# Nanobody variants against a Methanomethylovorans acylphosphatase

The target was acylphosphatase from Methanomethylovorans: MVPEYPFMDDGRVLIEVRVCGRVQGVFFRQFTKNTAQELGIVGYARNLSDGCVQVLAEGPKQFVDAFVQRLRVGPPLSRVDSLDVEWKQPSGEFTSFVIRR

The starting nanobody, numbered sequentially along its chain, was: QVQLQESGGGLVQPGGSLRLSCAASGFTFSSAIMFWVRQAPGEGREWVSSISKSGAYTYYADSVKGRFTIARDNVKNTLYLLMDSLKSDDTAVYYCARYRGYPGGYGYSWGQGTQVTVSS

Structure prediction before any mutation:
Amino acid sequence: MVPEYPFMDDGRVLIEVRVCGRVQGVFFRQFTKNTAQELGIVGYARNLSDGCVQVLAEGPKQFVDAFVQRLRVGPPLSRVDSLDVEWKQPSGEFTSFVIRR
Amino acid sequence: QVQLQESGGGLVQPGGSLRLSCAASGFTFSSAIMFWVRQAPGEGREWVSSISKSGAYTYYADSVKGRFTIARDNVKNTLYLLMDSLKSDDTAVYYCARYRGYPGGYGYSWGQGTQVTVSS
Repeated sequence: MVPEYPFMDDGRVLIEVRVCGRVQGVFFRQFTKNTAQELGIVGYARNLSDGCVQVLAEGPKQFVDAFVQRLRVGPPLSRVDSLDVEWKQPSGEFTSFVIRR
Repeated sequence: QVQLQESGGGLVQPGGSLRLSCAASGFTFSSAIMFWVRQAPGEGREWVSSISKSGAYTYYADSVKGRFTIARDNVKNTLYLLMDSLKSDDTAVYYCARYRGYPGGYGYSWGQGTQVTVSS
């Protein structure tokens, strides 16, 4: 679990999350951004045309795992019906967490 | 330049307590997620605990949950690990670690460590 090497990919993960339910128009992307900033996660959140929210999140595995659990709760006006996670190779291209169109 | 200096280790009997400190400089402490890790003799480094930027979220390895408390003081730029109910299995060098998540090389900055020895 503990990284022995500063640049090991095993210590840093990238996920793509698809969140569906009552998640658009309820401040879900702002909630996601605020959570990511607190947990040191970089990436983005954007609304999809099917009503779901797409989230890319990159950071240390422990905080990415915590981030997913907070997304399952969501902000007060939301209802998360499903949350699907795909693990990807870390990209290193993000410097912050943003809301994307 | 980033500096992390651990202190507060020592020799303690089983069931005892210690508080570790980590003085941080050379970076904006309140903007970094922080970690405690430990390394027992002959073993790899083991994650112990993590804390979010503000301290609002804390996480623990199963082996220490309920016994250890991570905390931070963002005014004094200091990370803490309060260790209670210590066992011989807790004997290790304890390291303070800062995660670096910016372009140009992701990784960790580490302190030199402080020895904790739990012995009857």

All structures and effects on binding described here were computed predictions, not laboratory measurements.

Round 1. The mutation S54K, in CDR2 of the starting design, was predicted to weaken binding. Binder Ser54 had hydrogen-bonded to Glu38, on a target helix, through both its backbone and its hydroxyl. Lysine kept the backbone bond, but its side chain only rested against the glutamate. The lost hydroxyl bond probably outweighed the new hydrogen bonds made by binder Ser50 and Ala56.

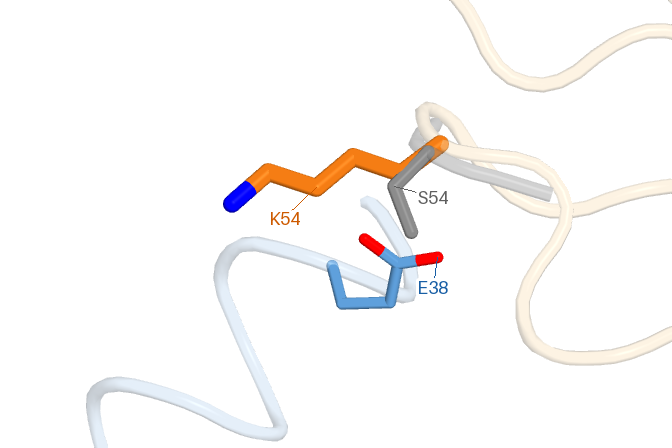
S54K beside target Glu38, with the old side chain in gray, the new one in orange and the target residue in blue. Each close-up shows one of several predicted models, with close polar atoms joined by dashes; the description keeps to bonds found in a majority of the models.

Round 2. The S52F variant was expected to be a weaker binder than its parent, the best design so far. In CDR2, Ser52 had hydrogen-bonded to target Glu38. Phenylalanine gave up that bond and lay against target Glu38, Leu39 and Phe63. The binder shifted and its Ile33 and Ser50 lost hydrophobic contacts, suggesting that the ring fitted only at its neighbours' expense.

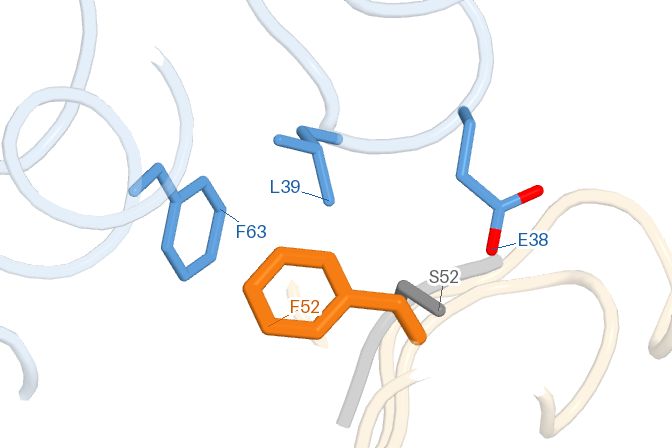
S52F with target Glu38, Leu39 and Phe63.

Round 3. P103Y/Y106S, in CDR3, was predicted to strengthen binding and became the parent. Binder Tyr106 had contacted target Arg12 and Gly92 and hydrogen-bonded to the backbone of Phe94, whereas serine only grazed target Met8, Asp9 and Asp10. Neither residue at position 103 made a consistent contact. The binder changed its placement, but the contacts did not explain the gain, and neither mutation could be credited alone.

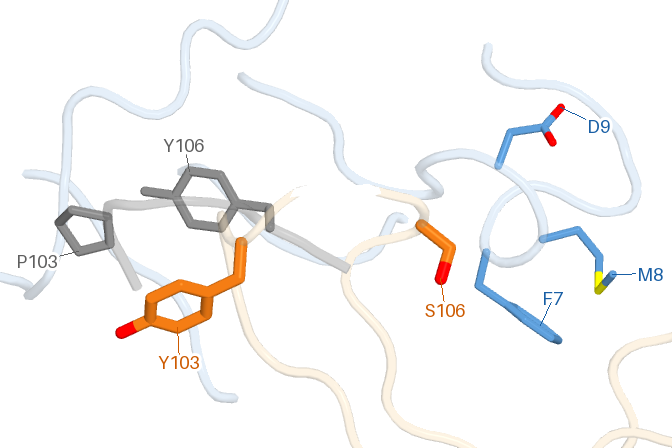
P103Y/Y106S with target Phe7, Met8 and Asp9, the old binder superimposed on the new pose.

Round 4. S52Q was predicted to destabilize the complex greatly. The variant could not be placed reliably on the target, so its contacts were unknown. Glutamine can form hydrogen bonds but is much longer than serine. Together with the phenylalanine result, this suggested that the site beside target Glu38 suited a small polar residue.

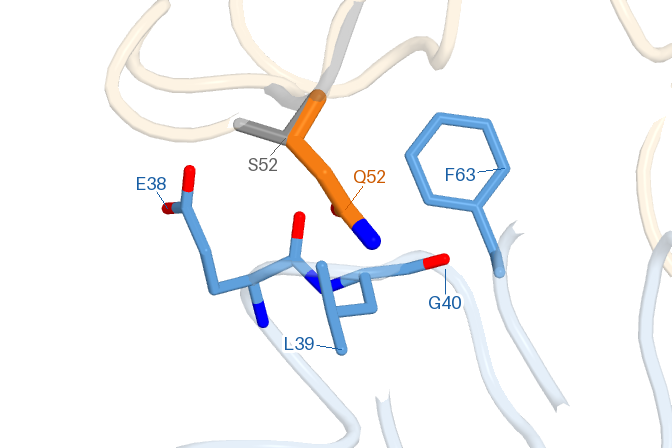
S52Q superimposed on the parent's pose, with target Glu38, Leu39, Gly40 and Phe63.

Round 5. G105R left predicted binding essentially unchanged and was not kept. Gly105 in CDR3 had made no lasting contact, and arginine added a hydrogen bond to target Arg12 through its backbone. The charged side chain itself found no partner, which may explain why it brought no benefit.

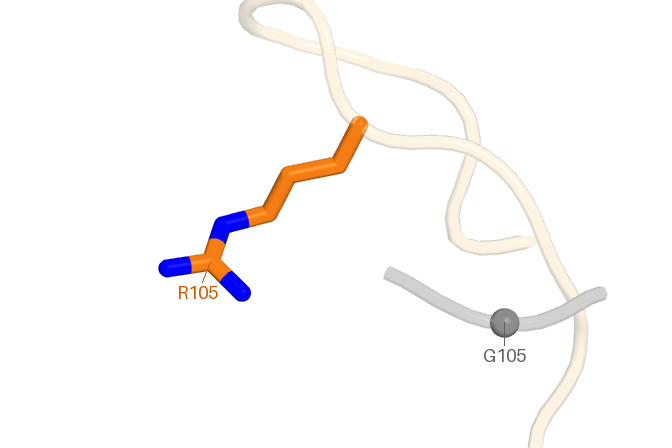
G105R, with the old binder superimposed on the new pose and no target residue near enough to be drawn.

Round 6. With Y108W, the nanobody was expected to be a much weaker binder. Both tyrosine and tryptophan at this CDR3 position lay against target Phe7, while binder Lys53 lost its packing against target Glu38. The larger ring may have been hard to accommodate, but these modest changes did not account for so large an effect.

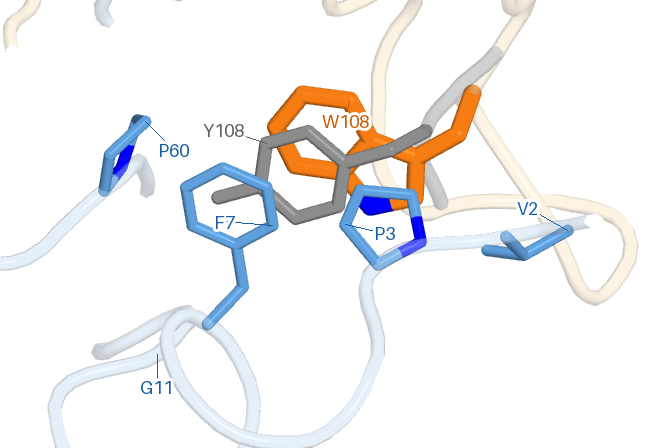
Y108W with target Val2, Pro3, Phe7, Gly11 and Pro60.

Round 7. F35D, in CDR1, was predicted to weaken binding severely. Binder Phe35 had covered target Pro60 and Phe63, a nonpolar patch where a strand leads into a helix. No reliable arrangement of the complex emerged with aspartate. A likely cause was the exchange of an aromatic surface for a charge that is costly to bury.

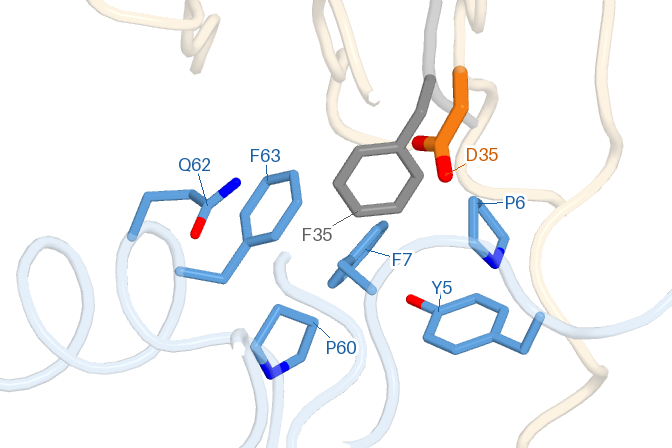
F35D with target residues including Phe7, Pro60, Gln62 and Phe63.

Round 8. S54R was predicted to destabilize the complex. Arginine retained the backbone hydrogen bond to target Glu38 and formed a salt bridge with it, and binder Ala56 gained a backbone bond to the same residue. Even a complementary charge apparently failed to replace the short hydrogen bond from the serine hydroxyl.

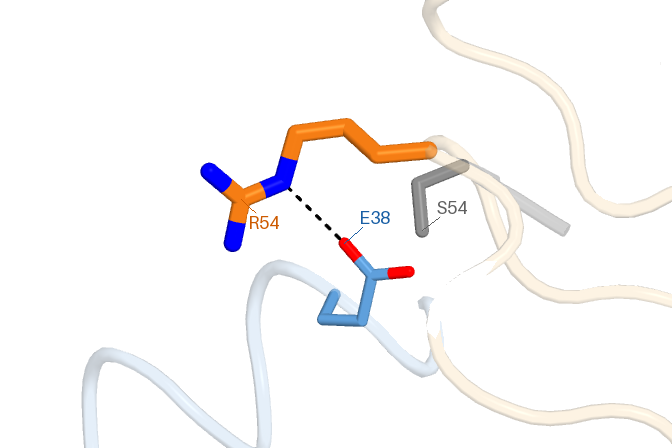
S54R beside target Glu38.

Round 9. The double mutant S54I/Y102S was expected to be a weaker binder. Isoleucine kept the backbone bond to target Glu38 but replaced the hydroxyl bond with simple packing. In CDR3, Tyr102 had rested on target Arg12 and Gly92, whereas serine only brushed target Val42 and Thr95. Either loss could have contributed, and this round did not separate them.

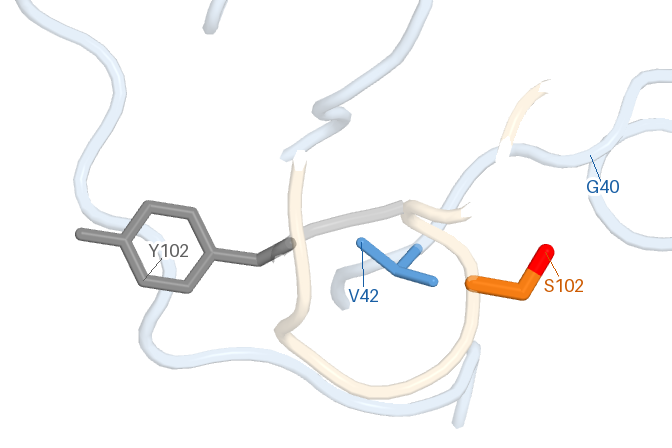
Y102S with target Gly40 and Val42, the old binder superimposed on the new pose.

Round 10. Y108D was predicted to weaken binding sharply. Aspartate lost the tyrosine's contact with target Phe7 and found no substitute. The binder moved, its Ile33 leaving target Pro60 and its Phe35 leaving both Pro60 and Phe63. Since tryptophan had also fared badly, the particular size and shape of tyrosine may have helped to seat the binder.

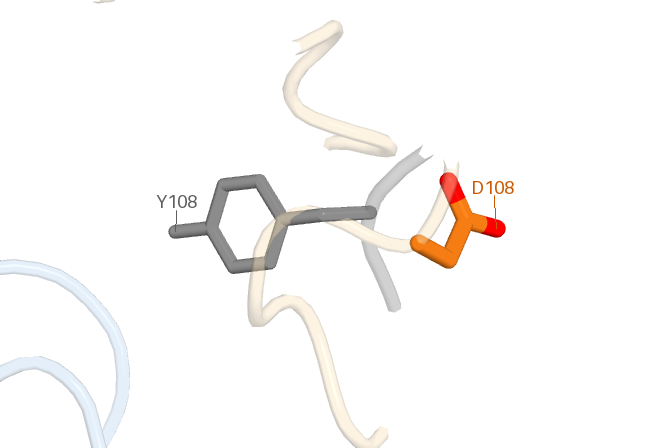
Y108D, with the old binder overlaid on the new pose and no target residue within drawing range.

Round 11. Y59F, in CDR2, was predicted to stabilize the complex greatly and was carried forward. Like tyrosine, phenylalanine lay against Phe63 and Ala66 on a target helix. Elsewhere, binder Lys53 gained a backbone hydrogen bond to target Glu38, and binder Trp47 lost contact with target Phe7. Removing the hydroxyl may have avoided burying an unpaired polar group on a nonpolar surface, although the contacts alone did not explain the size of the gain.

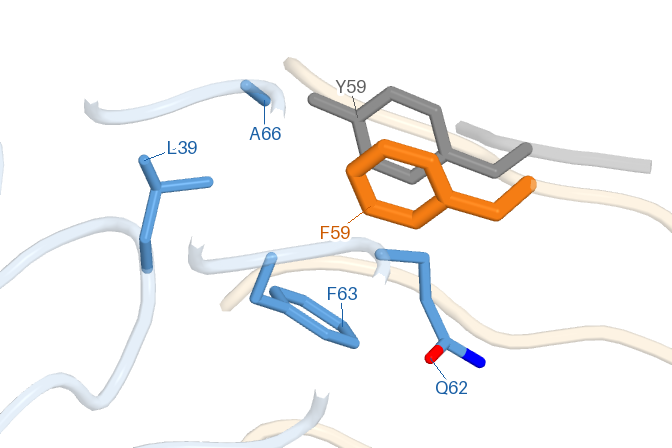
Y59F with target Leu39, Gln62, Phe63 and Ala66.

Round 12. The G101V variant was expected to be a stronger binder and became the new parent. Gly101 in CDR3 had lacked a consistent partner, whereas valine met Val42 in a target loop. The binder also shifted, forming a backbone-to-backbone hydrogen bond between its Gly104 and target Gly92 and a hydrogen bond between its Ser106 and target Arg12. Valine probably helped by adding nonpolar contact, and perhaps by restraining CDR3.

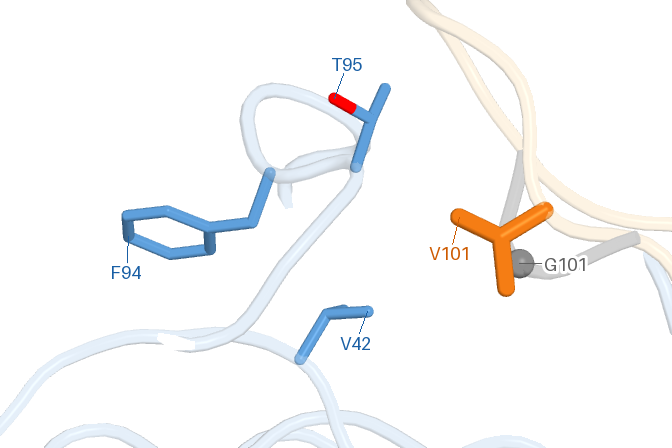
G101V with target Val42, Phe94 and Thr95.

Round 13. K53A/S54D, in CDR2, was predicted to weaken binding greatly. Binder Lys53 had lain along target Gln37 and Glu38 and hydrogen-bonded to the Gln37 backbone. Alanine lost the Gln37 contacts and kept only part of the bonding to Glu38. Binder Asp54 meanwhile put a negative charge next to that glutamate in place of the hydroxyl bond, so both mutations plausibly carried a cost.

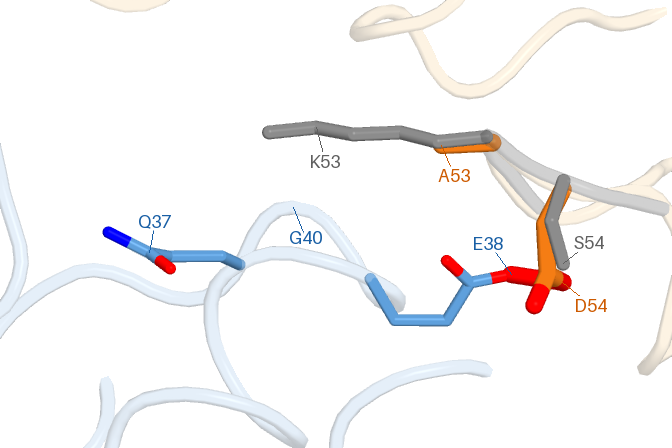
K53A/S54D with target Gln37, Glu38 and Gly40.

Round 14. A weaker binder was expected from F35S. Serine did not reach target Pro60 or Phe63, and as the binder moved, its Ile33 also lost Pro60. New contacts from binder Phe59 and Ser106 evidently did not compensate. As with aspartate, the result pointed to a need for a large nonpolar side chain at position 35.

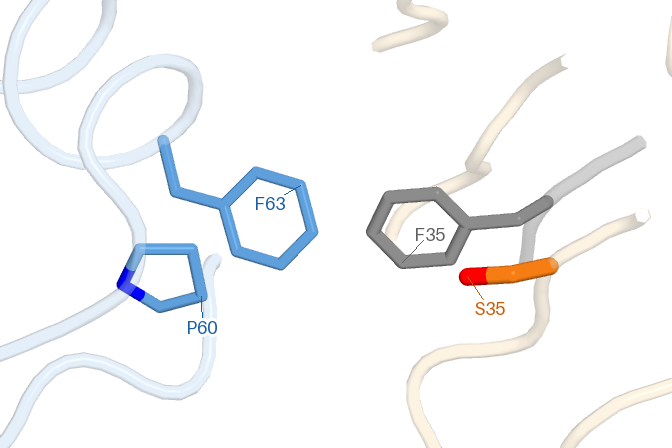
F35S with target Pro60 and Phe63.

Round 15. S54D alone was predicted to destabilize the complex. Aspartate kept the backbone bond to target Glu38 but brought like charges together. Positive and negative replacements had now both fared worse than serine, making loss of the hydroxyl the simplest shared explanation. The penalty was smaller than for K53A/S54D on the same parent, implying that K53A had added a cost of its own.

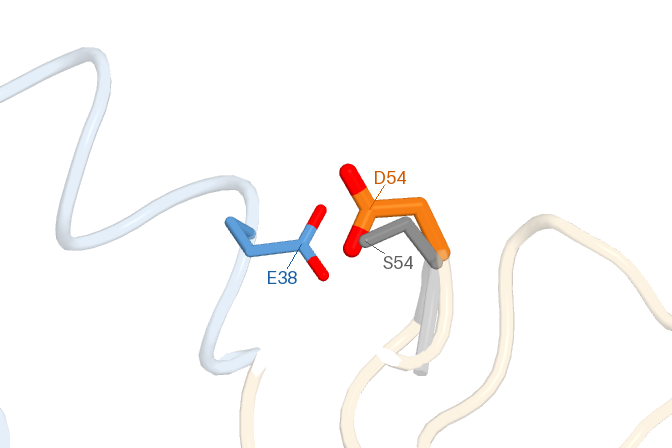
S54D beside target Glu38.

Round 16. Y99G, in CDR3, was expected to give a far weaker binder. Binder Tyr99 had rested against target Pro60, and glycine left nothing in its place. The binder shifted, separating its Ile33 from target Leu39 and its Val101 from target Val42, while its framework gained contacts with target Phe7. The ring therefore seemed to support the surrounding interface as well as its own contact.

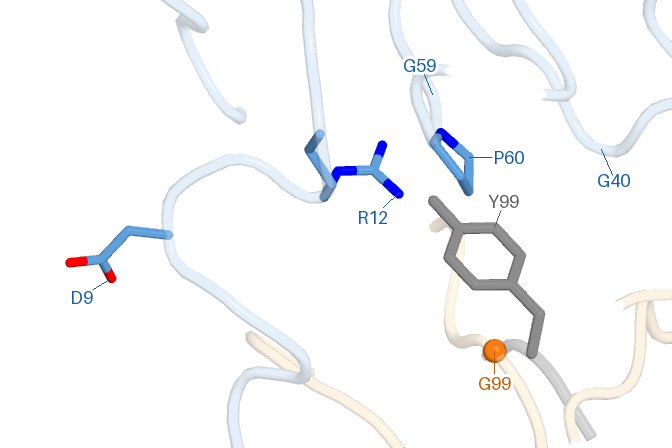
Y99G with target Asp9, Arg12, Gly40, Gly59 and Pro60.

Round 17. Y103I/G104P was predicted to weaken binding. In this parent, binder Tyr103 contacted target Glu93, and binder Gly104 shared a backbone hydrogen bond with target Gly92. Isoleucine only skimmed target Arg12, proline made no consistent contact, and the shifted binder lost the bond from its Ser106 to Arg12. Proline is rigid and lacks an amide hydrogen, so it may have distorted CDR3, but its effect could not be separated from loss of the aromatic ring.

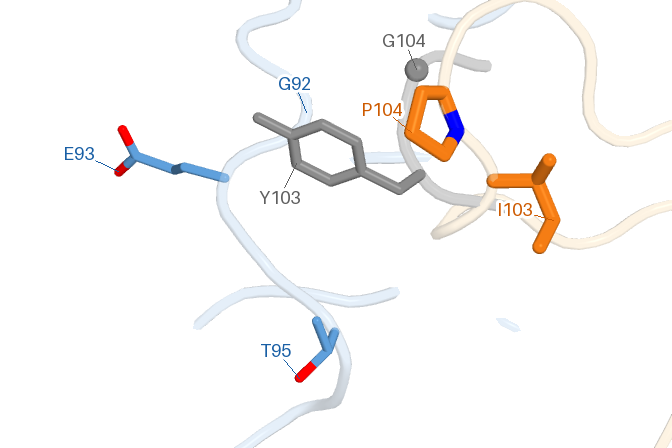
Y103I/G104P with target Gly92, Glu93 and Thr95.

Round 18. S106Y, which restored the starting residue, was predicted to leave binding about the same, and the parent was retained. Tyrosine exchanged the serine's hydrogen bond to target Arg12 for packing against that residue, and binder Trp110 gained contact with target Phe7. In this background, either way of engaging the arginine appeared adequate.

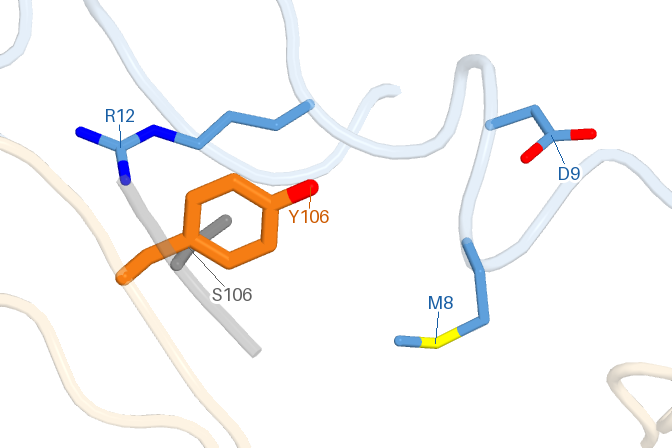
S106Y with target Met8, Asp9 and Arg12.

Round 19. K53D was predicted to destabilize the complex severely. Aspartate still touched target Glu38 but lost all of the lysine's hydrogen bonds and its contact with target Gln37. Binder Ser52 also lost its hold on Glu38, and binder Ser54 lost its backbone bond to it. Repulsion between the carboxylates probably disturbed this part of CDR2, adding to the cost of removing lysine.

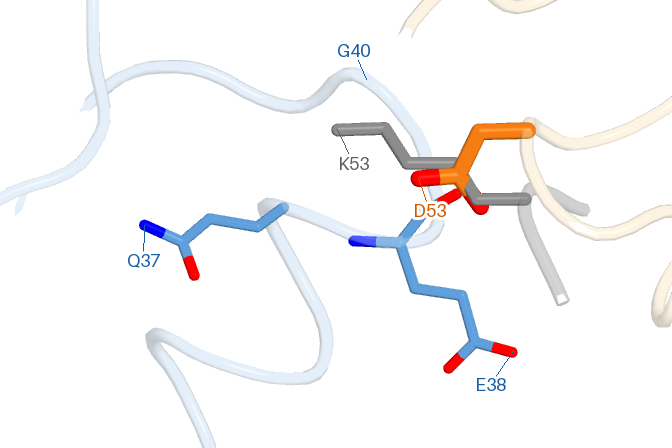
K53D with target Gln37, Glu38 and Gly40.

The best design overall came from round 12, carried Y59F/G101V/P103Y/Y106S and was expected to be a much stronger binder than the starting nanobody. Its interface was modelled with confidence, and its sequence was: QVQLQESGGGLVQPGGSLRLSCAASGFTFSSAIMFWVRQAPGEGREWVSSISKSGAYTFYADSVKGRFTIARDNVKNTLYLLMDSLKSDDTAVYYCARYRVYYGGSGYSWGQGTQVTVSS

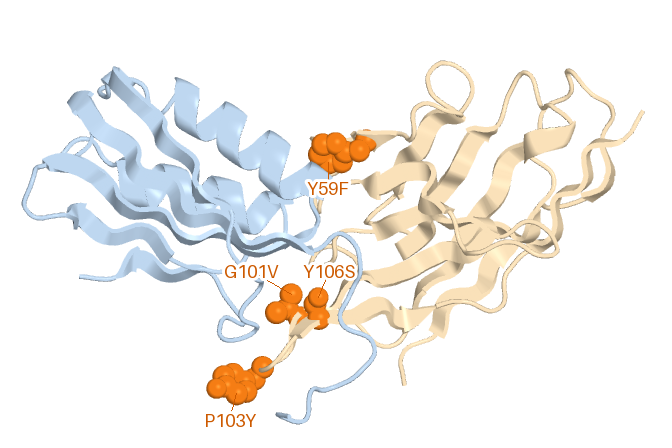
The whole final complex, with the target in pale blue, the binder in pale orange and the side chains that differ from the start as orange spheres.

The predictions favored nonpolar coverage of the target surface formed by Leu39, Pro60, Phe63 and Ala66. Binder Ile33, Phe35, Tyr57, Phe59 and Tyr99 supplied most of it, with phenylalanine strongly preferred to tyrosine at position 59. At target Gln37 and Glu38, they favored a closely fitted hydrogen-bond network from CDR2, with small hydroxyl-bearing serines at positions 52 and 54 and lysine between them. In CDR3, they favored valine at position 101 against target Val42 and retention of the Tyr103 and Gly104 pair beside target Glu93 and Gly92. Binder positions 105 and 106 were more tolerant.

The predictions disfavored acidic residues at binder positions 53 and 54, larger side chains at 52 and 54, and small or charged replacements for the rings that covered target Pro60. They also favored keeping binder Tyr108: it made no consistent target contact in the final model, but both replacements tried in an earlier parent were predicted to weaken binding greatly.